Interviewer: An arginine sits beside a patch of leucines and valines on a helix of HrpB4, a type III secretion protein from Paraburkholderia. That patch is our site.

The target sequence is MPRFATLPRPACAKVLRVTAAFARARSLRKVVSAAAHEKFARSIAPRVLCAVQRDRRGEHDDTDFGAALNVFDRADMTAAGLCLALHTIGDPNLRVLVQLRLPRTLARRAAHFTVGDMSARAARDLLDTAYTLAGGEPC

The 87-residue minibinder starts as DSELVKFIKFLKDDVLYWLKDKLSDGKIDSFTVRMKETKDKLTLTIKVKTKDKSYTFKLSADKGSSDKIKASKNKKELEKFFDDIED

Computed backbone of the complex, before any changes:
């Protein structure tokens, strides 16, 4: 059972956004525009964005999900995180049901993202990190 | 409660909220959502009526299982149902 899926819906969605942010950590460190930085800080909170930008482990490959960072909005972050989460789930029934924890428009958007060469284990590590950082926090 | 049980209970709440919204919008005519919990098993039953169709969907999970859910509809039918009603 993916741990994010056992949270209230707002917290579930936030863990997914943070997951996507960790997957793009190197790109997020390169954001110099105050407007762009504020946009991401509103999506995952300033404290969490700071933690993502400090993450220098290098174990997870940076992924762009097939989308440019400057057009990667809050809904894209949630949908991209869902794409990563689905990559970790083997049971086909569970894959469908986890998507129902979110609005159908986000689930449809998630189908348009790709995880590239990221392994299921790498995606799980990102989810676990995001859950630990954000899973019990902001309502 | 196990993680699977927590998941199904939250899913029930999400589905209830969503169906109430669709009833208010006139997208569906009626619905019921019922959950039956025994010592070994959790079953969620959802019935929805539209002008054209009635849908019945059941989920069940053994409380001893951590990762497996049984569903009365294949995943393609389930996805189509929720997509059709969303719009």
């Amino acid at each position: 059972m993916p741990r994010f899926a056992t949270l209230p819906r707002p917290a579930c969605a936030k863990v997914l956004r943070v997951t996507a942010a960790f997957a793009r950590a190197r790109s997020l460190r390169k954001v110099v525009s105050a407007a762009a930085h504020e946009k991401f800080a509103r999506s995952i909170a300033p404290r969490v964005l700071c933690a993502v930008q400090r993450d220098r482990r290098g174990e997870h490959d940076d992924t762009d999900f097939g989308a440019a960072l400057n057009v990667f909005d809050r809904a894209d972050m949630t949908a991209a995180g869902l794409c990563l989460a689905l990559h970790t789930i083997g049971d086909p029934n569970l894959r469908v049901l986890v998507q129902l924890r979110l609005p159908r428009t986000l689930a449809r958007r998630a189908a348009h993202f790709t995880v590239g060469d990221m392994s299921a284990r790498a995606a799980r590590d990102l989810l676990d990190t995001a859950y630990t950082l954000a899973g019990g926090e902001p309502c | 409660d196990s993680e699977l049980v927590k998941f199904i209970k939250f899913l029930k709440d999400d589905v209830l909220y969503w169906l109430k919204d669709k009833l208010s919008d006139g997208k569906i005519d009626s619905f019921t959502v019922r959950m039956k919990e025994t010592k070994d098993k959790l079953t969620l039953t959802i019935k929805v009526k539209t002008k054209d169709k009635s849908y019945t969907f059941k989920l069940s999970a053994d409380k001893g299982s951590s990762d497996k859910i049984k569903a009365s509809k294949n995943k393609k039918e389930l996805e189509k149902f929720f997509d059709d009603i969303e719009d």

How do the two meet?

Designer: Every structure and binding effect here is computed, with nothing measured. The binder's first helix lies against that arginine, the target's R101, and its N-terminal stretch. The second helix and two strands meet the target between N93 and R108.

Interviewer: Binder L11 rests against target L97, L100 and R101, while K68 grazes target D91. Rate L11→K/K68→E: helps, hurts, or neutral?

Designer: Hurts badly, by prediction, and no reliable pose emerges. Lysine would bring positive charge among leucines and beside an arginine, and glutamate would face an aspartate. Either could be responsible.

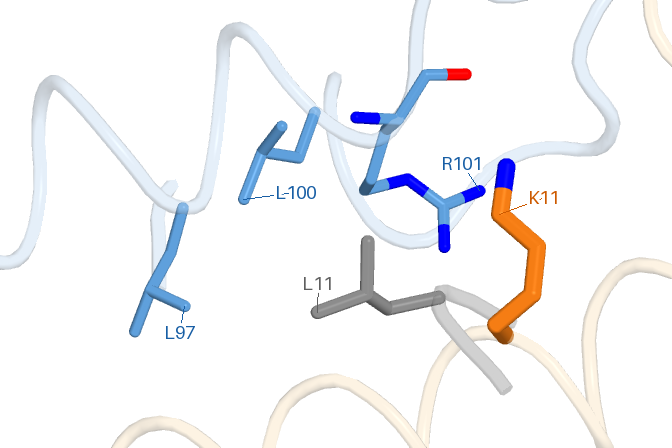
L11→K beside target L97, L100 and R101, with the old side chain gray, the new one orange and target residues blue. Here and below, any dashes link polar atoms that lie close in one sampled model; the description keeps to bonds found in a majority of the models.

Interviewer: Binder K68 skims D91, and E79 lies on target V96. After K68→I/E79→M, does the binder bind more or less avidly?

Designer: More avidly, the prediction suggests, so both replacements are kept. I68 settles against D91, and M79 reaches target V96, Q99, L100 and R104. Methionine plausibly suits that greasy surface better than a carboxylate, though the pair shares the credit.

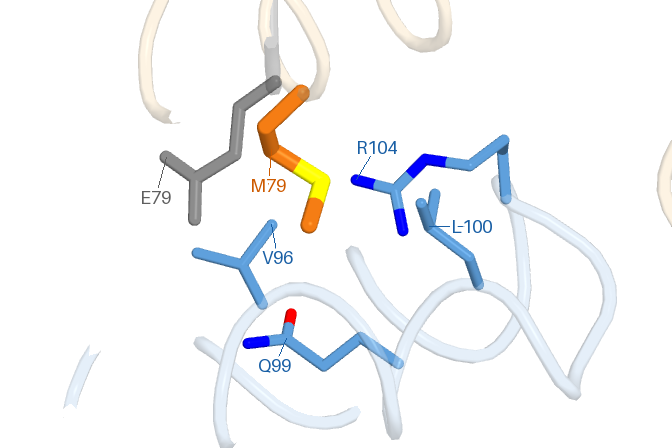
E79→M with target V96, Q99, L100 and R104.

Interviewer: Binder F7 touches target M1, A5, L97, V98 and R101, and F82 covers L100 and R104. Is the F7→V/F82→D mutant a stronger binder than the best design so far?

Designer: No, it is predicted to be weaker, and it docks differently. V7 reaches only M1 and L97, while D82 hydrogen-bonds to the R104 backbone. Losing two rings probably leaves too little nonpolar contact.

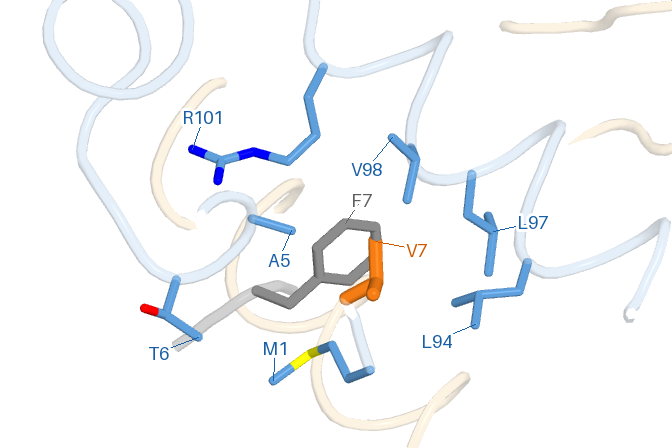
F7→V with target M1, A5, L97, V98 and R101.

Interviewer: Binder D14 forms salt bridges with target R9 and R101. Is this binder improved by D14→Y?

Designer: It appears not; predicted binding worsens sharply. Tyrosine touches and hydrogen-bonds to R9, but both salt bridges disappear. Those arginines seem to need a negative partner.

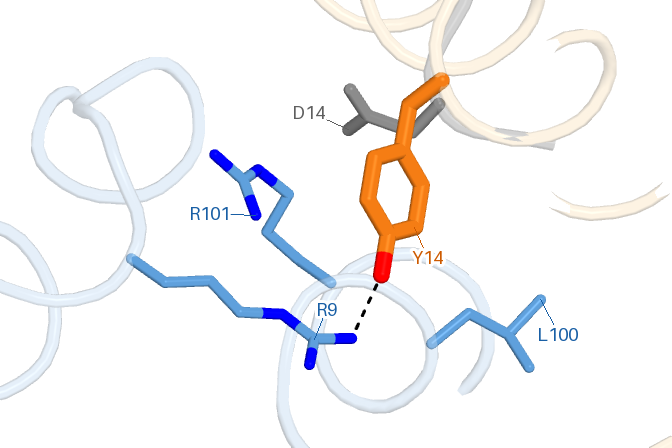
D14→Y near target R9 and R101, with the old binder laid onto the new pose.

Interviewer: Binder E3 contacts target M1 and T6, and D14 bridges the two arginines. Does E3→D/D14→H help, hurt, or do neither?

Designer: It hurts greatly in the model, leaving no dependable pose. Histidine, like tyrosine, lacks the negative charge, which fits the same explanation, although the shorter acid at position 3 may contribute.

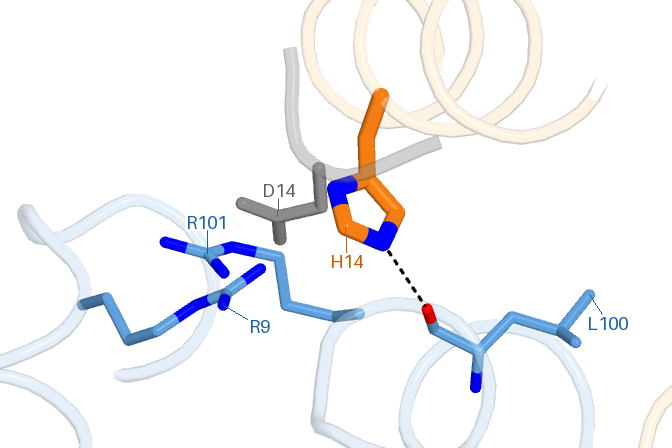
D14→H near target R9, L100 and R101.

Interviewer: S65, in a binder loop, has no lasting target contact. After S65→T, is binding more or less avid?

Designer: More avid, as modelled, and T65 is carried forward. It makes no stable contact either. Elsewhere, binder I68 takes over from I69 on target L97, and K75 gains V96. The contacts don't explain how threonine helps.

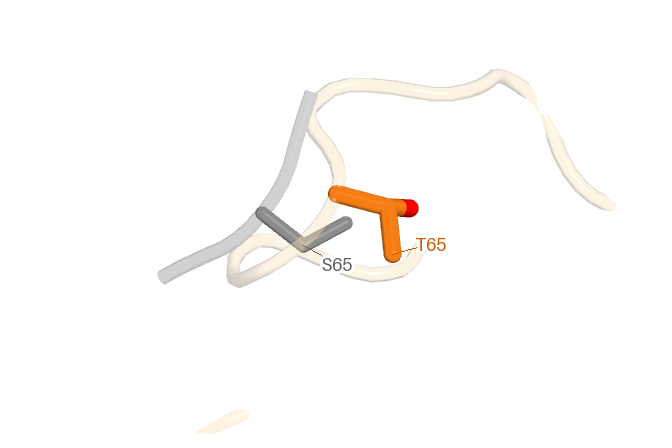
S65→T, with no target residue close enough to draw.

Interviewer: Binder D83 pairs with target R104 and R108. Is the D83→S mutant stronger than the best design so far?

Designer: No, weaker by prediction. Serine loses hold of the target. Binder E86 picks up a hydrogen bond to the R104 backbone, but that apparently cannot replace two salt bridges.

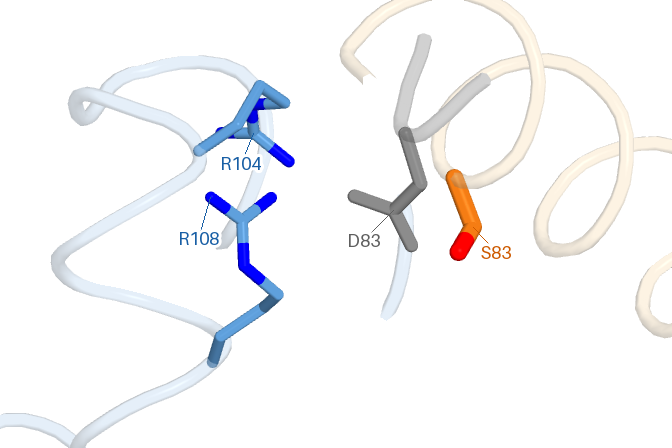
D83→S with target R104 and R108.

Interviewer: Binder K75 lies along target P92, N93 and V96, hydrogen-bonding to N93. Does K75→Y improve the binder?

Designer: It appears not; computed binding falls steeply, and no trustworthy pose is found. A rigid ring may not fit where a flexible lysine does, but that is conjecture.

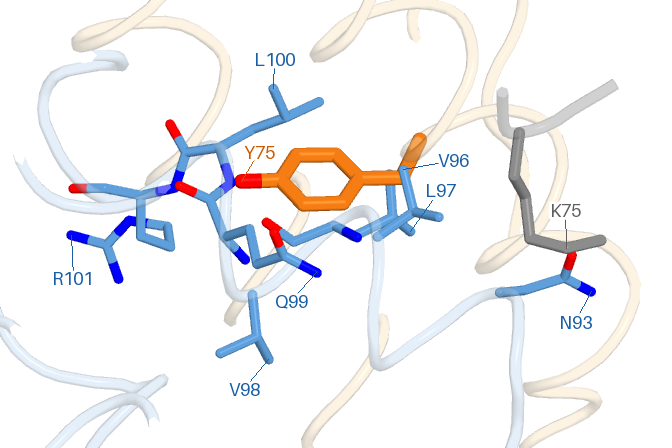
K75→Y near target N93, V96 and L97, with the mutant laid onto the earlier design's pose.

Interviewer: Binder L78 leans on target L100. How does L78→R rate: helpful, harmful, or neutral?

Designer: Very harmful, the model predicts, and the pose is uncertain. Arginine probably pays a price for burying charge against leucine, on a surface already rich in positive charge.

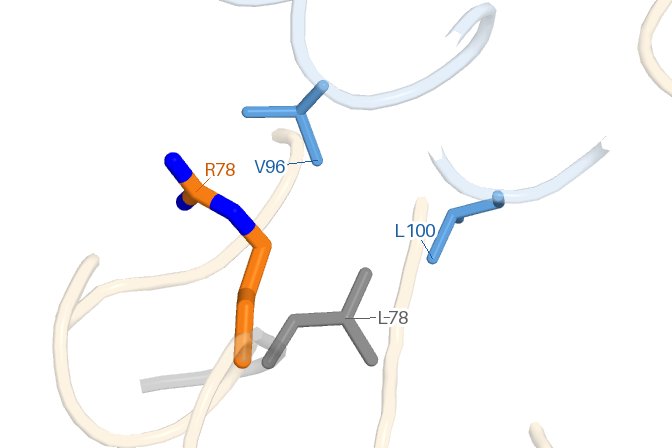
L78→R with target V96 and L100.

Interviewer: Binder E3 touches target M1 and T6, and L59 sits on L97. With E3→G/L59→V, does it bind more or less avidly?

Designer: More avidly, by prediction, and both stay. G3 only brushes its neighbours, while V59 still meets L97. Binder F57 gains L97, W18 and E86 gain R104, and L78 loses L100. Smaller side chains may let the surfaces settle differently, but their effects can't be separated.

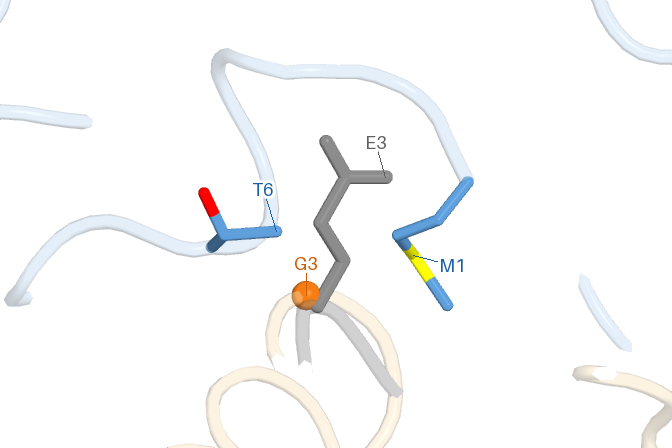
E3→G with target M1 and T6.

Interviewer: Binder F10 spans target T6, L7, P8 and R101, and K75 meets P92, N93 and V96. Is F10→L/K75→N stronger than the best design so far?

Designer: No, it is expected to be weaker. N75 hydrogen-bonds to N93 and the P92 backbone, but L10 loses L7 and P8, and binder D14 loses its salt bridge to R9. The ring may help position that target loop, though either replacement could matter.

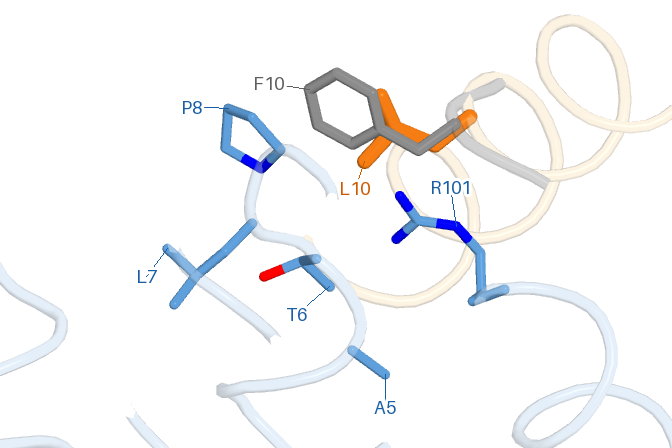
F10→L with target T6, L7, P8 and R101.

Interviewer: Binder K6 just reaches target T6, and W18 lies against R104. Is the binder improved by K6→I/W18→F?

Designer: It appears not; predicted binding is much worse, with no convincing pose. Those modest contacts don't account for it, and this mutant can't tell us which replacement is at fault.

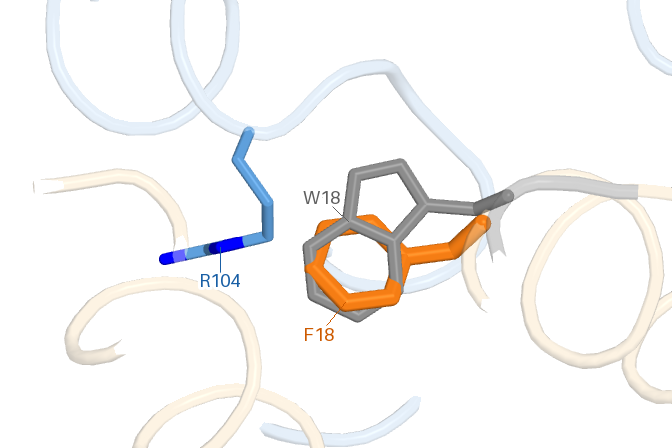
W18→F beside target R104, with the mutant laid onto the earlier design's pose.

Interviewer: Binder F10 covers target T6 through P8 and R101, while I69 has no persistent target contact. Rate F10→L/I69→N: helps, hurts, or neutral?

Designer: Hurts severely, as computed. L10 again misses P8, N69 stays off the target, and binder F7 and L11 lose L94 and L97, respectively. Asparagine might unsettle its strand. Both L10 mutants fare worse, but neither isolates that change.

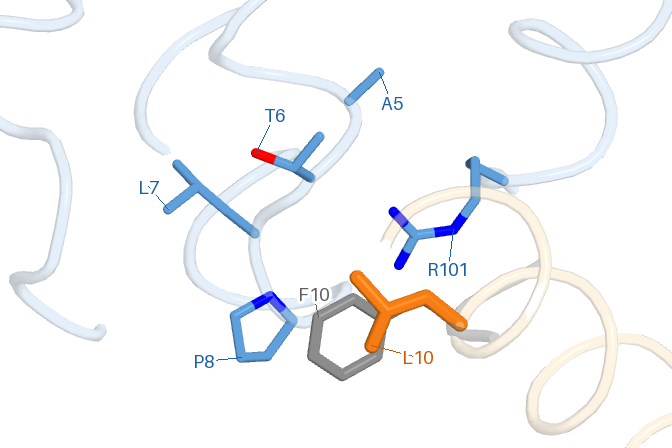
F10→L, from the mutant also carrying I69→N, with target T6, L7, P8 and R101.

Interviewer: Binder F7 nestles among target M1, A5, L94, L97, V98 and R101, and F57 touches L97 and L100. After F7→M/F57→L, is binding more or less avid?

Designer: Apparently neither; predicted binding looks unchanged, so neither is adopted. M7 retains A5, L94, L97 and R101, while L57 only skims L100. A long, flexible nonpolar chain seems able to stand in for the ring at position 7.

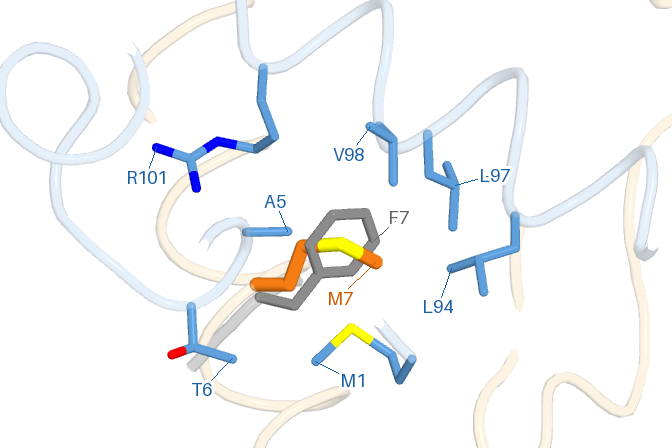
F7→M with target A5, L94, L97 and R101.

Interviewer: Binder G3 grazes target M1 and T6, and F7 fills that same hollow. Is G3→M/F7→W stronger than the best design so far?

Designer: No, far weaker in the prediction. M3 reaches target M1, R3 and T6, and W7 adds P2 to the old ring's contacts. Yet binder L11 loses L97, and D14 fits less snugly against R101. The added bulk may prop the helix away.

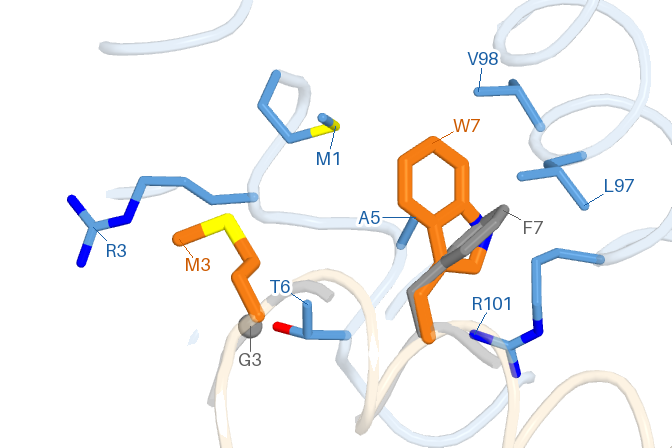
F7→W and G3→M with target M1, R3, T6, L97 and R101.

Interviewer: Binder W18 rests on target R104, and K70 makes no regular target contact. Is this binder improved by W18→F/K70→I?

Designer: It appears so in the model, and both are kept. F18 stays on R104, while I70 covers target N93, V96 and L97. Binder I68 gains a backbone hydrogen bond to N93 as K75 loses its own bond there. The new nonpolar contact is a plausible cause, though it isn't isolated. F18 is tolerated here, which casts suspicion on I6 in the earlier pairing.

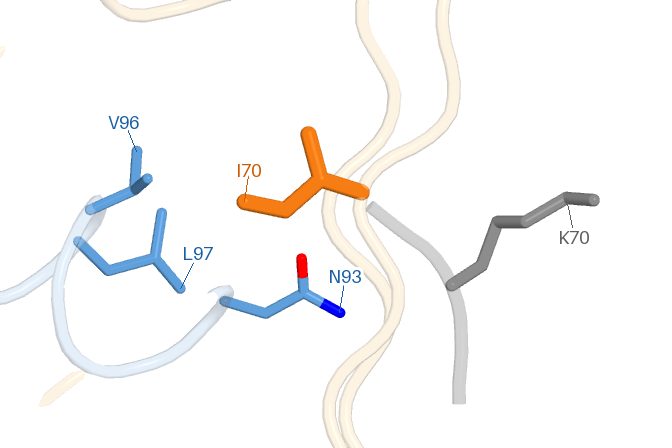
K70→I with target N93, V96 and L97, with the old binder laid onto the new pose.

Interviewer: Which design comes out best overall?

Designer: That one, carrying E3→G/W18→F/L59→V/S65→T/K68→I/K70→I/E79→M. It is predicted to bind far better than the start, with a confidently modelled interface.

Its sequence is DSGLVKFIKFLKDDVLYFLKDKLSDGKIDSFTVRMKETKDKLTLTIKVKTKDKSYTFKVSADKGTSDIIIASKNKKELMKFFDDIED

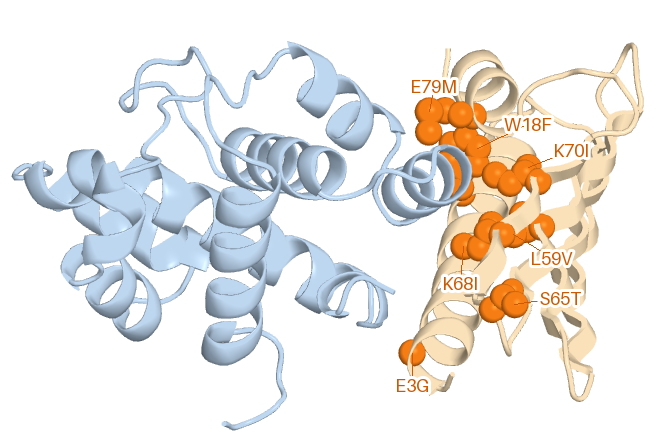
The final complex, with the target pale blue, the binder pale orange and side chains that differ from the start as orange spheres.

Interviewer: What does this target want from a binder?

Designer: The predictions favor a nonpolar centre flanked by acids. Binder F7, L11, V59, I68, I70, L78, M79 and F82 cover the target's patch of L94, V96, L97, V98 and L100, and F10 lies over T6 through P8. Position 7 seems to suit phenylalanine or methionine. Aspartate at binder position 14 pairs with target R9 and R101, and aspartate at 83 with R104 and R108.

The predictions argue against removing either acid, putting charge into the nonpolar centre, or placing tyrosine at 75. With less certainty, they also discourage shrinking F10 or enlarging positions 3 and 7 together, where extra contacts come with weaker predicted binding.